# Fitting a minibinder to a carrier domain, swap by swap

Our target is a carrier domain-containing protein from Streptomycetaceae: MTQHNATEIDRIVLDYLASHSTDSEPAREEDLFETGRVNSLFAIQLMSFLESRFGVEVDVDDLNLRNFASIAKITDFVQRKQLEADPA

Our starting design is a 93-residue minibinder: MSDKEALRILDFLVFFSVYLAGKAKNQEEKNGKISEHMWKKMIALYQFIISTIRKIQREGTYPEELERLMNDLIKLYKKLLKETKRRYKKSIN

Predicted complex (target, then binder):
């Protein structure tokens, strides 16, 4: 399992969003649900992608849409879960 | 919270429950059984969904149709929870 820095995670997530939309790239702090860029079904697809791409697991304790509401929050979530999976 | 926010949360929880059940089914097909971790995760999820819907109902006032949907979802997840607990207990006995 490869650890990723925040810039790498940002880019990977942004590329995933671009592959599913023709919209311009969101700002890092932009709320993806309030602006309509993502909906609940896409959030599940995103979670599946994050689990597979980064080798992390979304637990029941993580089920808060705020964790996935922006690029910044998604990156923070992945980093936290990677540390849990591979504590140094 | 608003009706829109409540519906968004309900959609998310329902879709995640279907996603997790699908992973459990895939695990069973590949490995011949569902892992203890997965059973416990499904049980915890169904409890969380019921609790969350009840919290939404306590903290807001919603149209009759949305309240009916929320009550129906609680009934559904109570049934799923009971059945999942039964299947889990069979799997370890």
């Amino acid at each position: 399992m490869t650890q990723h820095n925040a810039t790498e995670i940002d880019r990977i997530v942004l590329d995933y969003l671009a592959s599913h939309s023709t919209d311009s790239e969101p700002a890092r702090e932009e709320d993806l649900f309030e602006t309509g860029r993502v909906n609940s079904l896409f959030a599940i697809q995103l979670m599946s992608f994050l689990e597979s791409r980064f080798g992390v697991e979304v637990d029941v304790d993580d089920l808060n849409l705020r964790n996935f509401a922006s690029i910044a929050k998604i990156t923070d979530f992945v980093q936290r879960k990677q540390l849990e999976a591979d504590p140094a | 919270m608003s009706d829109k926010e409540a519906l968004r949360i309900l959609d998310f929880l329902v879709f995640f429950s279907v996603y997790l059940a699908g992973k459990a089914k895939n695990q069973e097909e590949k490995n011949g059984k569902i892992s203890e971790h997965m059973w416990k995760k499904m049980i915890a999820l169904y409890q969380f969904i019921i609790s969350t819907i009840r919290k939404i109902q306590r903290e807001g006032t919603y149209p009759e149709e949305l309240e009916r949907l929320m009550n129906d979802l609680i009934k559904l997840y109570k049934k799923l929870l009971k059945e999942t607990k039964r299947r889990y207990k069979k799997s370890i006995n």

Let's begin with the site. The target offers a hydrophobic patch, built from Ile44, Met47 and Leu65 on helices and Leu63 on a loop, with the acidic Glu34, Glu51 and Glu57 around it. The binder's first helix meets this surface with Arg8, Phe12, Phe15, Phe16, Tyr19 and Lys23, while its second brings His37, Lys41 and Phe48.

Every structure here, and every gain, loss or tie, is a computed estimate rather than a measurement. Each variant is made from the best design so far, the incumbent, and judged against it.

## 1. Phe12His

What Phe12His does to predicted binding is weaken it. The binder's Phe12 sits in the middle of the patch, against the target's Ile44, Met47, Leu63 and Leu65. With histidine, the binder cannot be placed reliably, perhaps because a smaller, polar ring suits those greasy neighbors poorly. We keep the starting design.

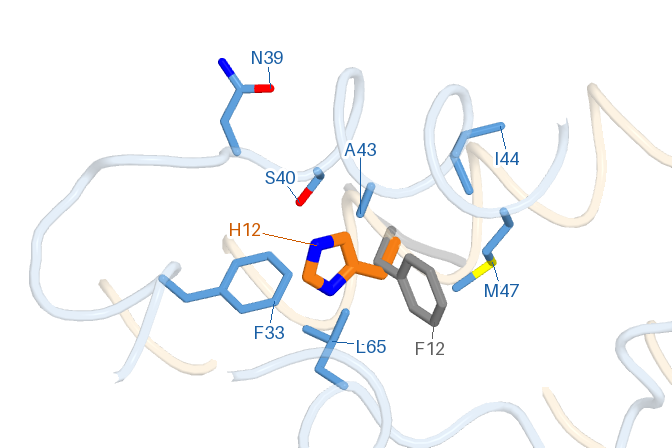
Phe12His is overlaid on the earlier pose, with the old side chain gray, the new one orange, and target residues including Ile44, Met47 and Leu65 blue. Each close-up shows one of several predicted models, with close polar atoms joined by dashes; the text follows the consensus of the predictions, so the two can differ.

## 2. Phe15Ile

After Phe15Ile, the binder is predicted to hold the target more loosely than the incumbent does. Phe15, a turn along the first helix, lies against the target's Ser40, Leu41 and Ile44, while the isoleucine variant has no dependable pose. Isoleucine is hydrophobic too, so shape probably matters here. The incumbent stays.

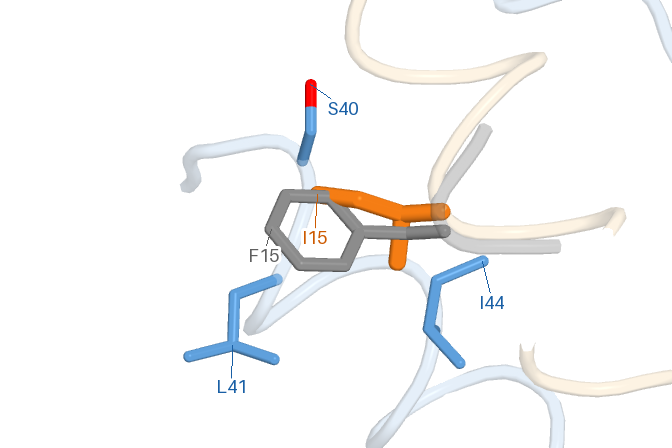
Phe15Ile is shown with target residues Ser40, Leu41 and Ile44.

## 3. Phe15Tyr

Honestly, the Phe15Tyr mutant looks like an improvement in the prediction. Tyrosine meets the same target residues, Ser40, Leu41 and Ile44, and elsewhere the binder's His37 settles against the target's Glu57. Keeping the flat ring while adding a hydroxyl may suit this partly polar spot, though no new hydrogen bond appears. This becomes our incumbent.

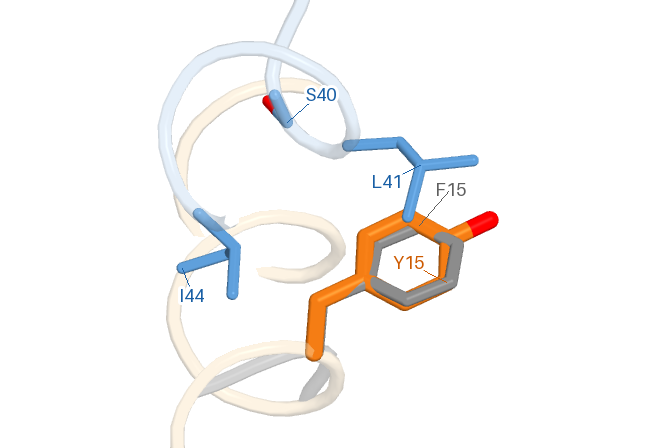
Phe15Tyr is shown with target residues Ser40, Leu41 and Ile44.

## 4. Arg8Gln and Leu45Gln

With Arg8Gln and Leu45Gln in place, predicted binding falls sharply. In the incumbent, Arg8 leans on the target's Phe33 and Leu65 and makes a backbone hydrogen bond with its Ser40. Leu45, on the binder's second helix, only grazes the target's Val60 and Leu63. The variant has no trustworthy pose, and we drop it. Arginine seems the bigger loss, but we can't separate the swaps.

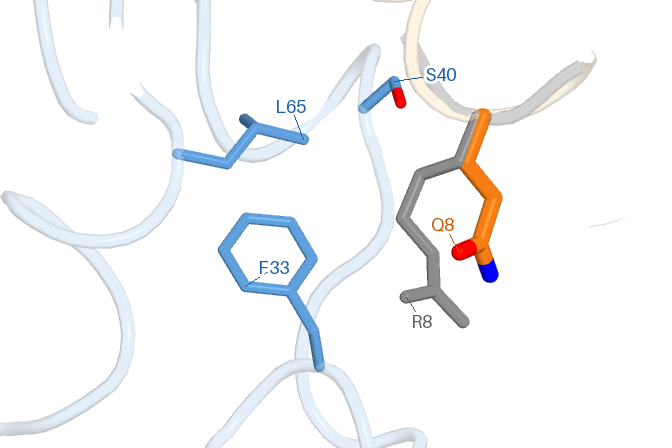
Arg8Gln is overlaid on the earlier pose beside target residues Phe33, Ser40 and Leu65.

## 5. Phe16Trp and Lys23His

What Phe16Trp and Lys23His do to modelled binding is weaken it greatly. The binder's Phe16 nestles among the target's Ile44, Met47, Val58 and Leu63, and its Lys23 forms a salt bridge with the target's Glu51. Afterward, the pose is uncertain. Tryptophan may be too bulky, the mostly neutral histidine may forfeit the bridge, or both. We keep neither.

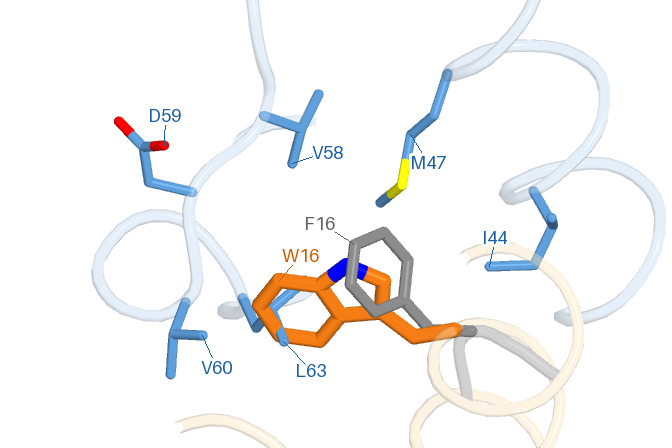
Phe16Trp is overlaid on the earlier pose among target residues including Ile44, Met47, Val58 and Leu63.

## 6. Ala44Lys

After Ala44Lys, the binder is expected to grip more tightly than the incumbent does. Alanine, on the second helix, hardly reaches the target's Val60. Lysine lies along that valine and forms a salt bridge with the target's Asp61, so both its hydrocarbon stem and its charged tip plausibly help. The binder's Phe16 loses touch with the target's Val58, but we carry Lys44 forward.

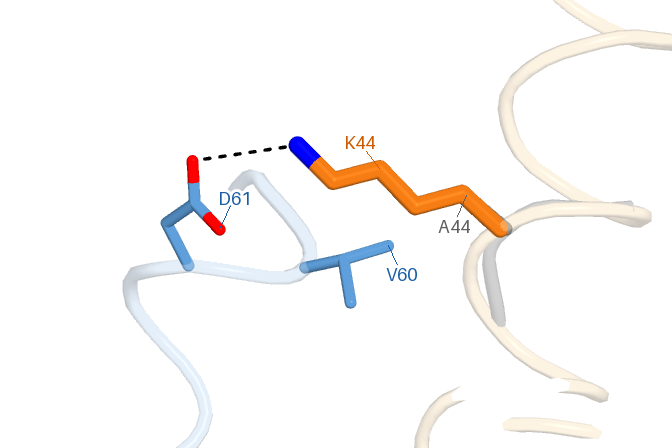
Ala44Lys is shown with target residues Val60 and Asp61.

## 7. Asp11Lys

The Asp11Lys mutant honestly looks like a step forward in computed binding. Either side chain, on the first helix, merely brushes the target's Ser40, so local contacts don't explain the gain. Farther off, the binder's Leu45 now rests on the target's Val60. Trading a negative charge for a positive one may also suit this acidic target. Lys11 joins the incumbent.

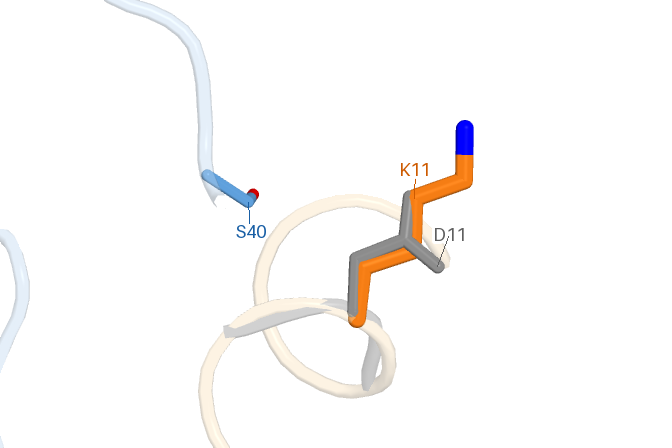
Asp11Lys is shown with target residue Ser40.

## 8. Arg8Met and Leu45Arg

With Arg8Met and Leu45Arg in place, computed binding drops steeply, and no convincing pose emerges. Methionine might mimic arginine's stem against the target's Phe33 and Leu65, but it cannot reproduce the salt bridge to the target's Glu34. Meanwhile, Leu45Arg puts a charge where leucine meets the target's Val60. Either could be costly, and both are discarded.

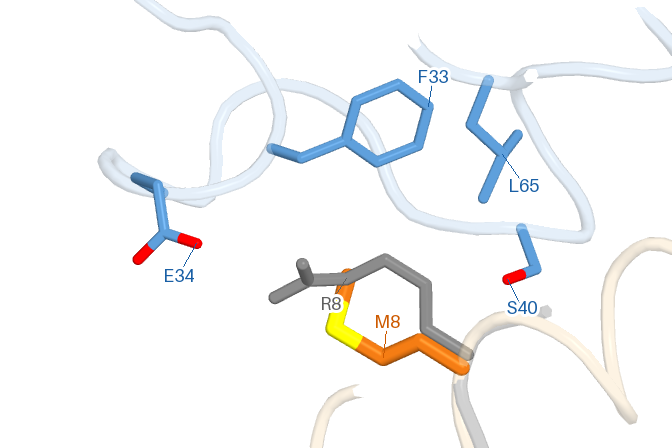
Arg8Met is overlaid on the earlier pose beside target residues Phe33, Glu34, Ser40 and Leu65.

## 9. Lys44Phe

What Lys44Phe does to predicted binding is weaken it severely. Lysine's contact with the target's Val60 and its bridge to Asp61 both disappear, phenylalanine finds no lasting partner, and the binder adopts a different pose. This position seems to prefer a flexible positive side chain to a rigid hydrophobic ring. Lys44 stays.

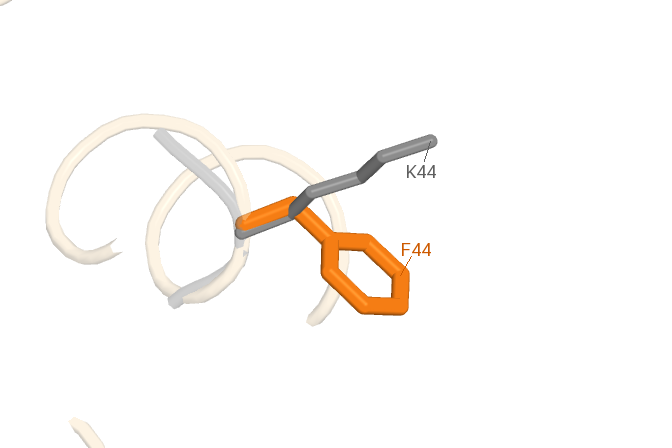
Lys44Phe is shown with the old binder overlaid on the new pose and no target residue near enough to draw.

## 10. Phe48Lys

After Phe48Lys, the modelled hold is looser than the incumbent's. Phe48, on the binder's second helix, covers the target's Val60 and Leu63. Lysine keeps the valine but loses the leucine, and the binder's Leu45 slips off that valine. A slender chain probably can't cover what the ring does, so we keep Phe48.

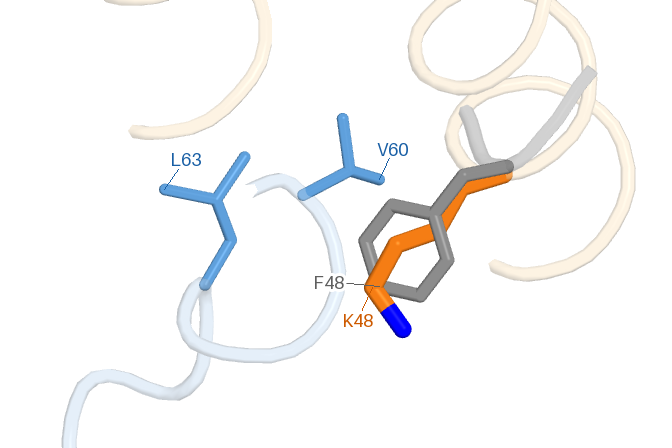
Phe48Lys is shown with target residues Val60 and Leu63.

## 11. Leu10Val and Tyr46His

Honestly, the mutant with Leu10Val and Tyr46His looks like a predicted improvement. Neither position, on the first and second helix respectively, touches the target consistently before or after. What changes is that the binder's Leu13 now meets the target's Leu63. The helices may have shifted subtly, but we can't credit either swap alone. Both enter the incumbent.

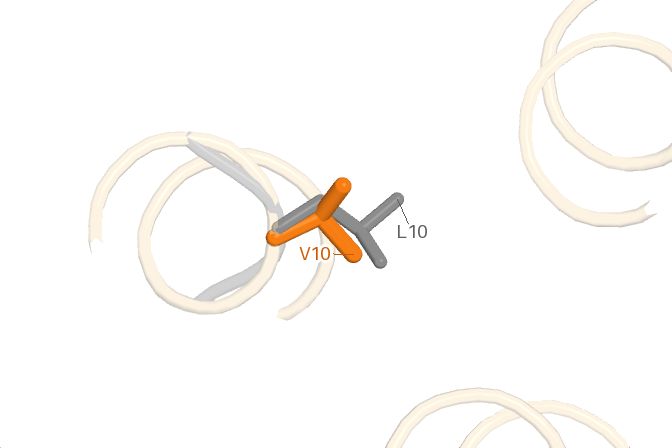
Leu10Val is shown with no target residue near enough to draw.

## 12. Phe16Tyr

With Phe16Tyr in place, predicted binding stays about level. Both rings sit against the target's Ile44, Met47 and Leu63. There seems to be room for the hydroxyl, but these nonpolar neighbors offer it little in return. The incumbent keeps Phe16.

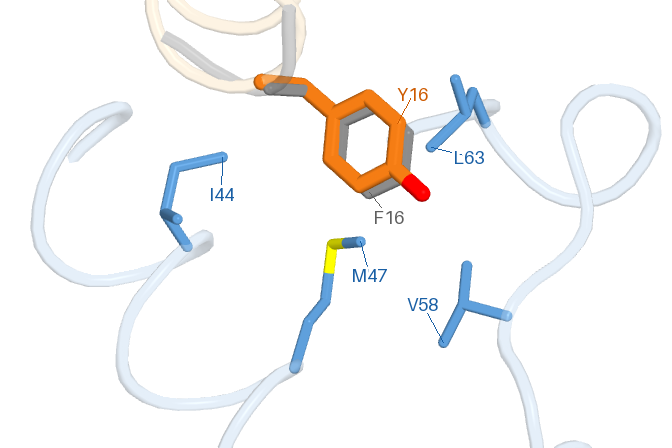
Phe16Tyr is shown with target residues Ile44, Met47, Val58 and Leu63.

## 13. Phe12Ala and Phe48Gly

What Phe12Ala and Phe48Gly do to computed binding is weaken it drastically. By now the binder's Phe12 touches the target's Ala43 as well as its original partners, while the binder's Phe48 still covers the target's Val60 and Leu63. Without these rings, no reliable pose is found. Lost hydrophobic contact is the likely cause, and glycine may also loosen the helix. Neither swap is kept.

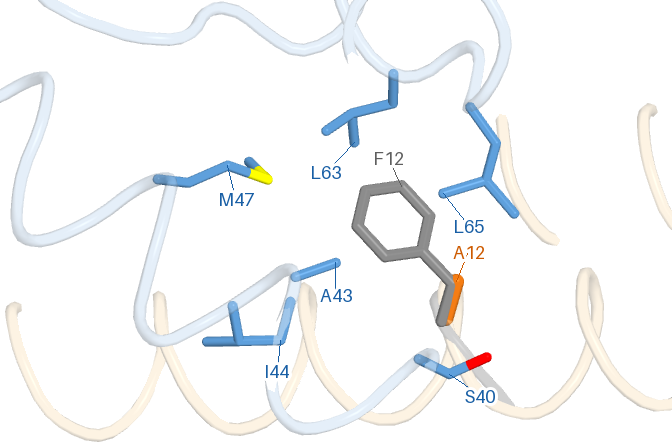
Phe12Ala is overlaid on the earlier pose among target residues including Ala43, Ile44, Met47, Leu63 and Leu65.

## 14. Tyr15Trp and Lys23Arg

After Tyr15Trp and Lys23Arg, the binder is predicted to hold on far more loosely than the incumbent does. Tryptophan still meets the target's Leu41 and Ile44 but gives up Ser40, while arginine preserves the salt bridge to the target's Glu51. That casts suspicion on the larger ring, without clearing arginine. The incumbent stands.

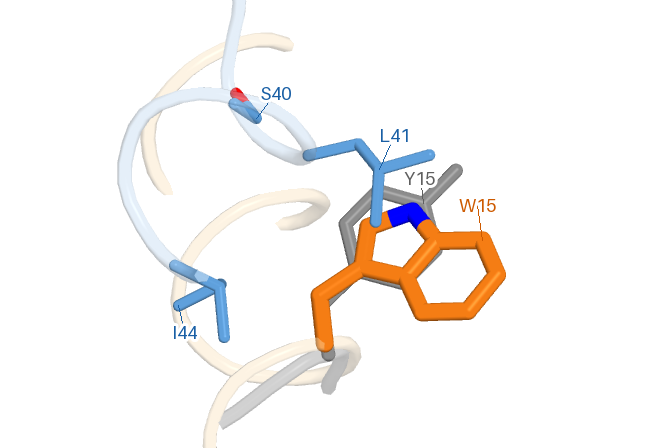
Tyr15Trp is shown with target residues Ser40, Leu41 and Ile44.

## 15. Tyr15Trp and His37Met

The mutant with Tyr15Trp and His37Met honestly looks like a big step backward in the prediction. Tryptophan again misses the target's Ser40. On the second helix, histidine touches and hydrogen-bonds to the target's loop residue Glu57, whereas methionine finds no consistent contact. Tryptophan is common to this variant and the previous one, which is suggestive, but we haven't seen it alone. We keep Tyr15 and His37.

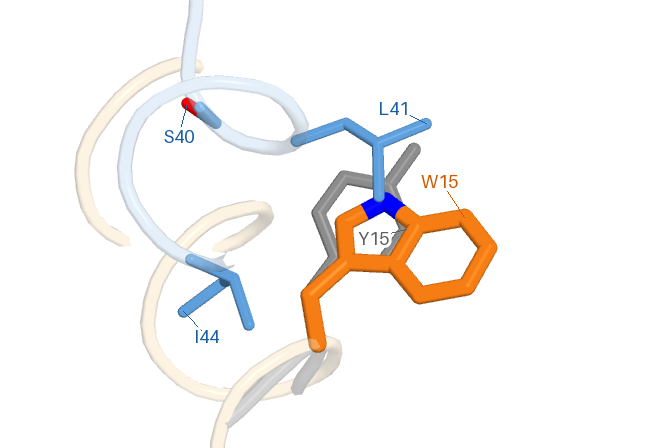
This variant's Tyr15Trp is shown beside target residues Ser40, Leu41 and Ile44.

## 16. Phe48Asp

With Phe48Asp in place, modelled binding plunges, and the binder can't be positioned with confidence. Aspartate has even less hydrocarbon than lysine to offer the target's Val60 and Leu63, and it would bring a negative charge near the target's Asp61. That could explain why this loss is larger than lysine's. Phe48 remains.

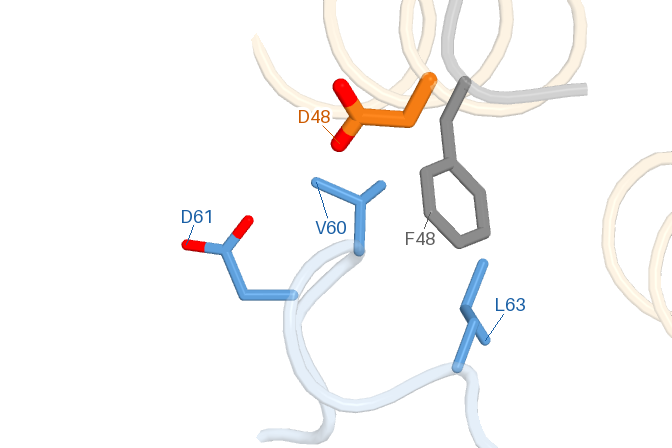
Phe48Asp is shown with target residues Val60, Asp61 and Leu63.

## 17. Lys30Gln

What Lys30Gln does to predicted binding is leave it about as is. Neither side chain, far along the first helix, keeps up any contact with the target, so this charge appears to matter little. The incumbent is unchanged.

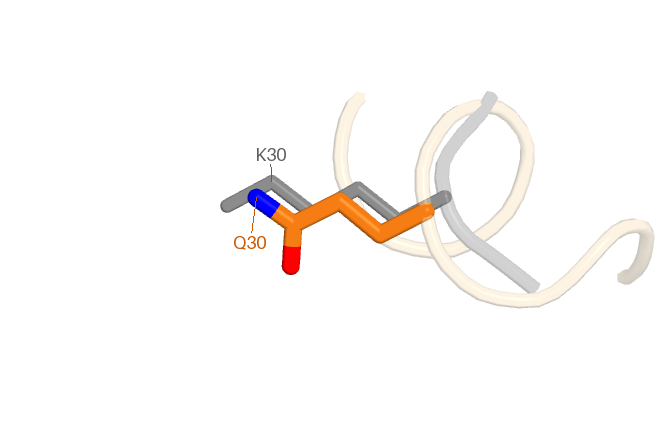
Lys30Gln is shown with no target residue near enough to draw.

## What this target wants

The best design overall carries Leu10Val, Asp11Lys, Phe15Tyr, Ala44Lys and Tyr46His. Its interface is modelled with confidence, and it is predicted to bind far better than the starting design.

Here is its sequence: MSDKEALRIVKFLVYFSVYLAGKAKNQEEKNGKISEHMWKKMIKLHQFIISTIRKIQREGTYPEELERLMNDLIKLYKKLLKETKRRYKKSIN

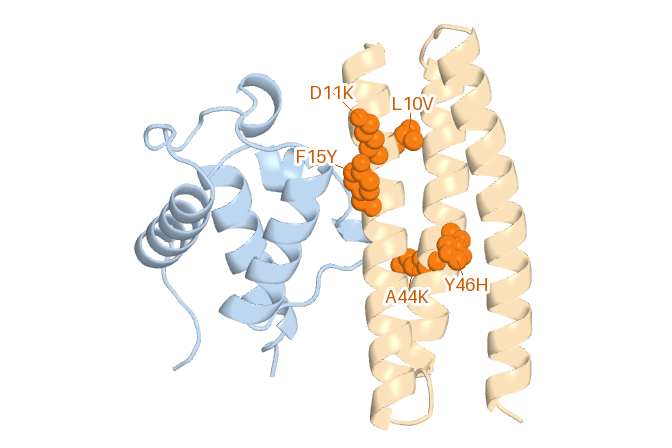
The whole final complex has the target in pale blue, the binder in pale orange, and side chains that differ from the start as orange spheres.

So what should you take home? The predictions favor an aromatic center, with the binder's Phe12 and Phe16 over the target's Ile44, Met47 and Leu63, and the binder's Phe48 over the target's Val60 and Leu63. Tyrosine is tolerated at binder position 16 and is the best residue tried at 15. The binder's Leu13 and Leu45 extend this hydrophobic contact.

Around that center, the predictions favor positive or hydrogen-bonding partners for the target's acids. Naming the binder first, Arg8 pairs with Glu34, Tyr19 and Lys23 with Glu51, His37 and Lys41 with Glu57, and Lys44 with Asp61. Of these, only position 44 is tested alone, and Tyr19 and Lys41 are never varied. Lysine is also preferred to aspartate at binder position 11.

Finally, the predictions argue against giving the binder histidine at 12, isoleucine at 15, phenylalanine at 44 or a charge at 48, especially a negative one. More tentatively, since the evidence comes from paired swaps, they discourage replacing Arg8 or putting tryptophan at 15 or 16.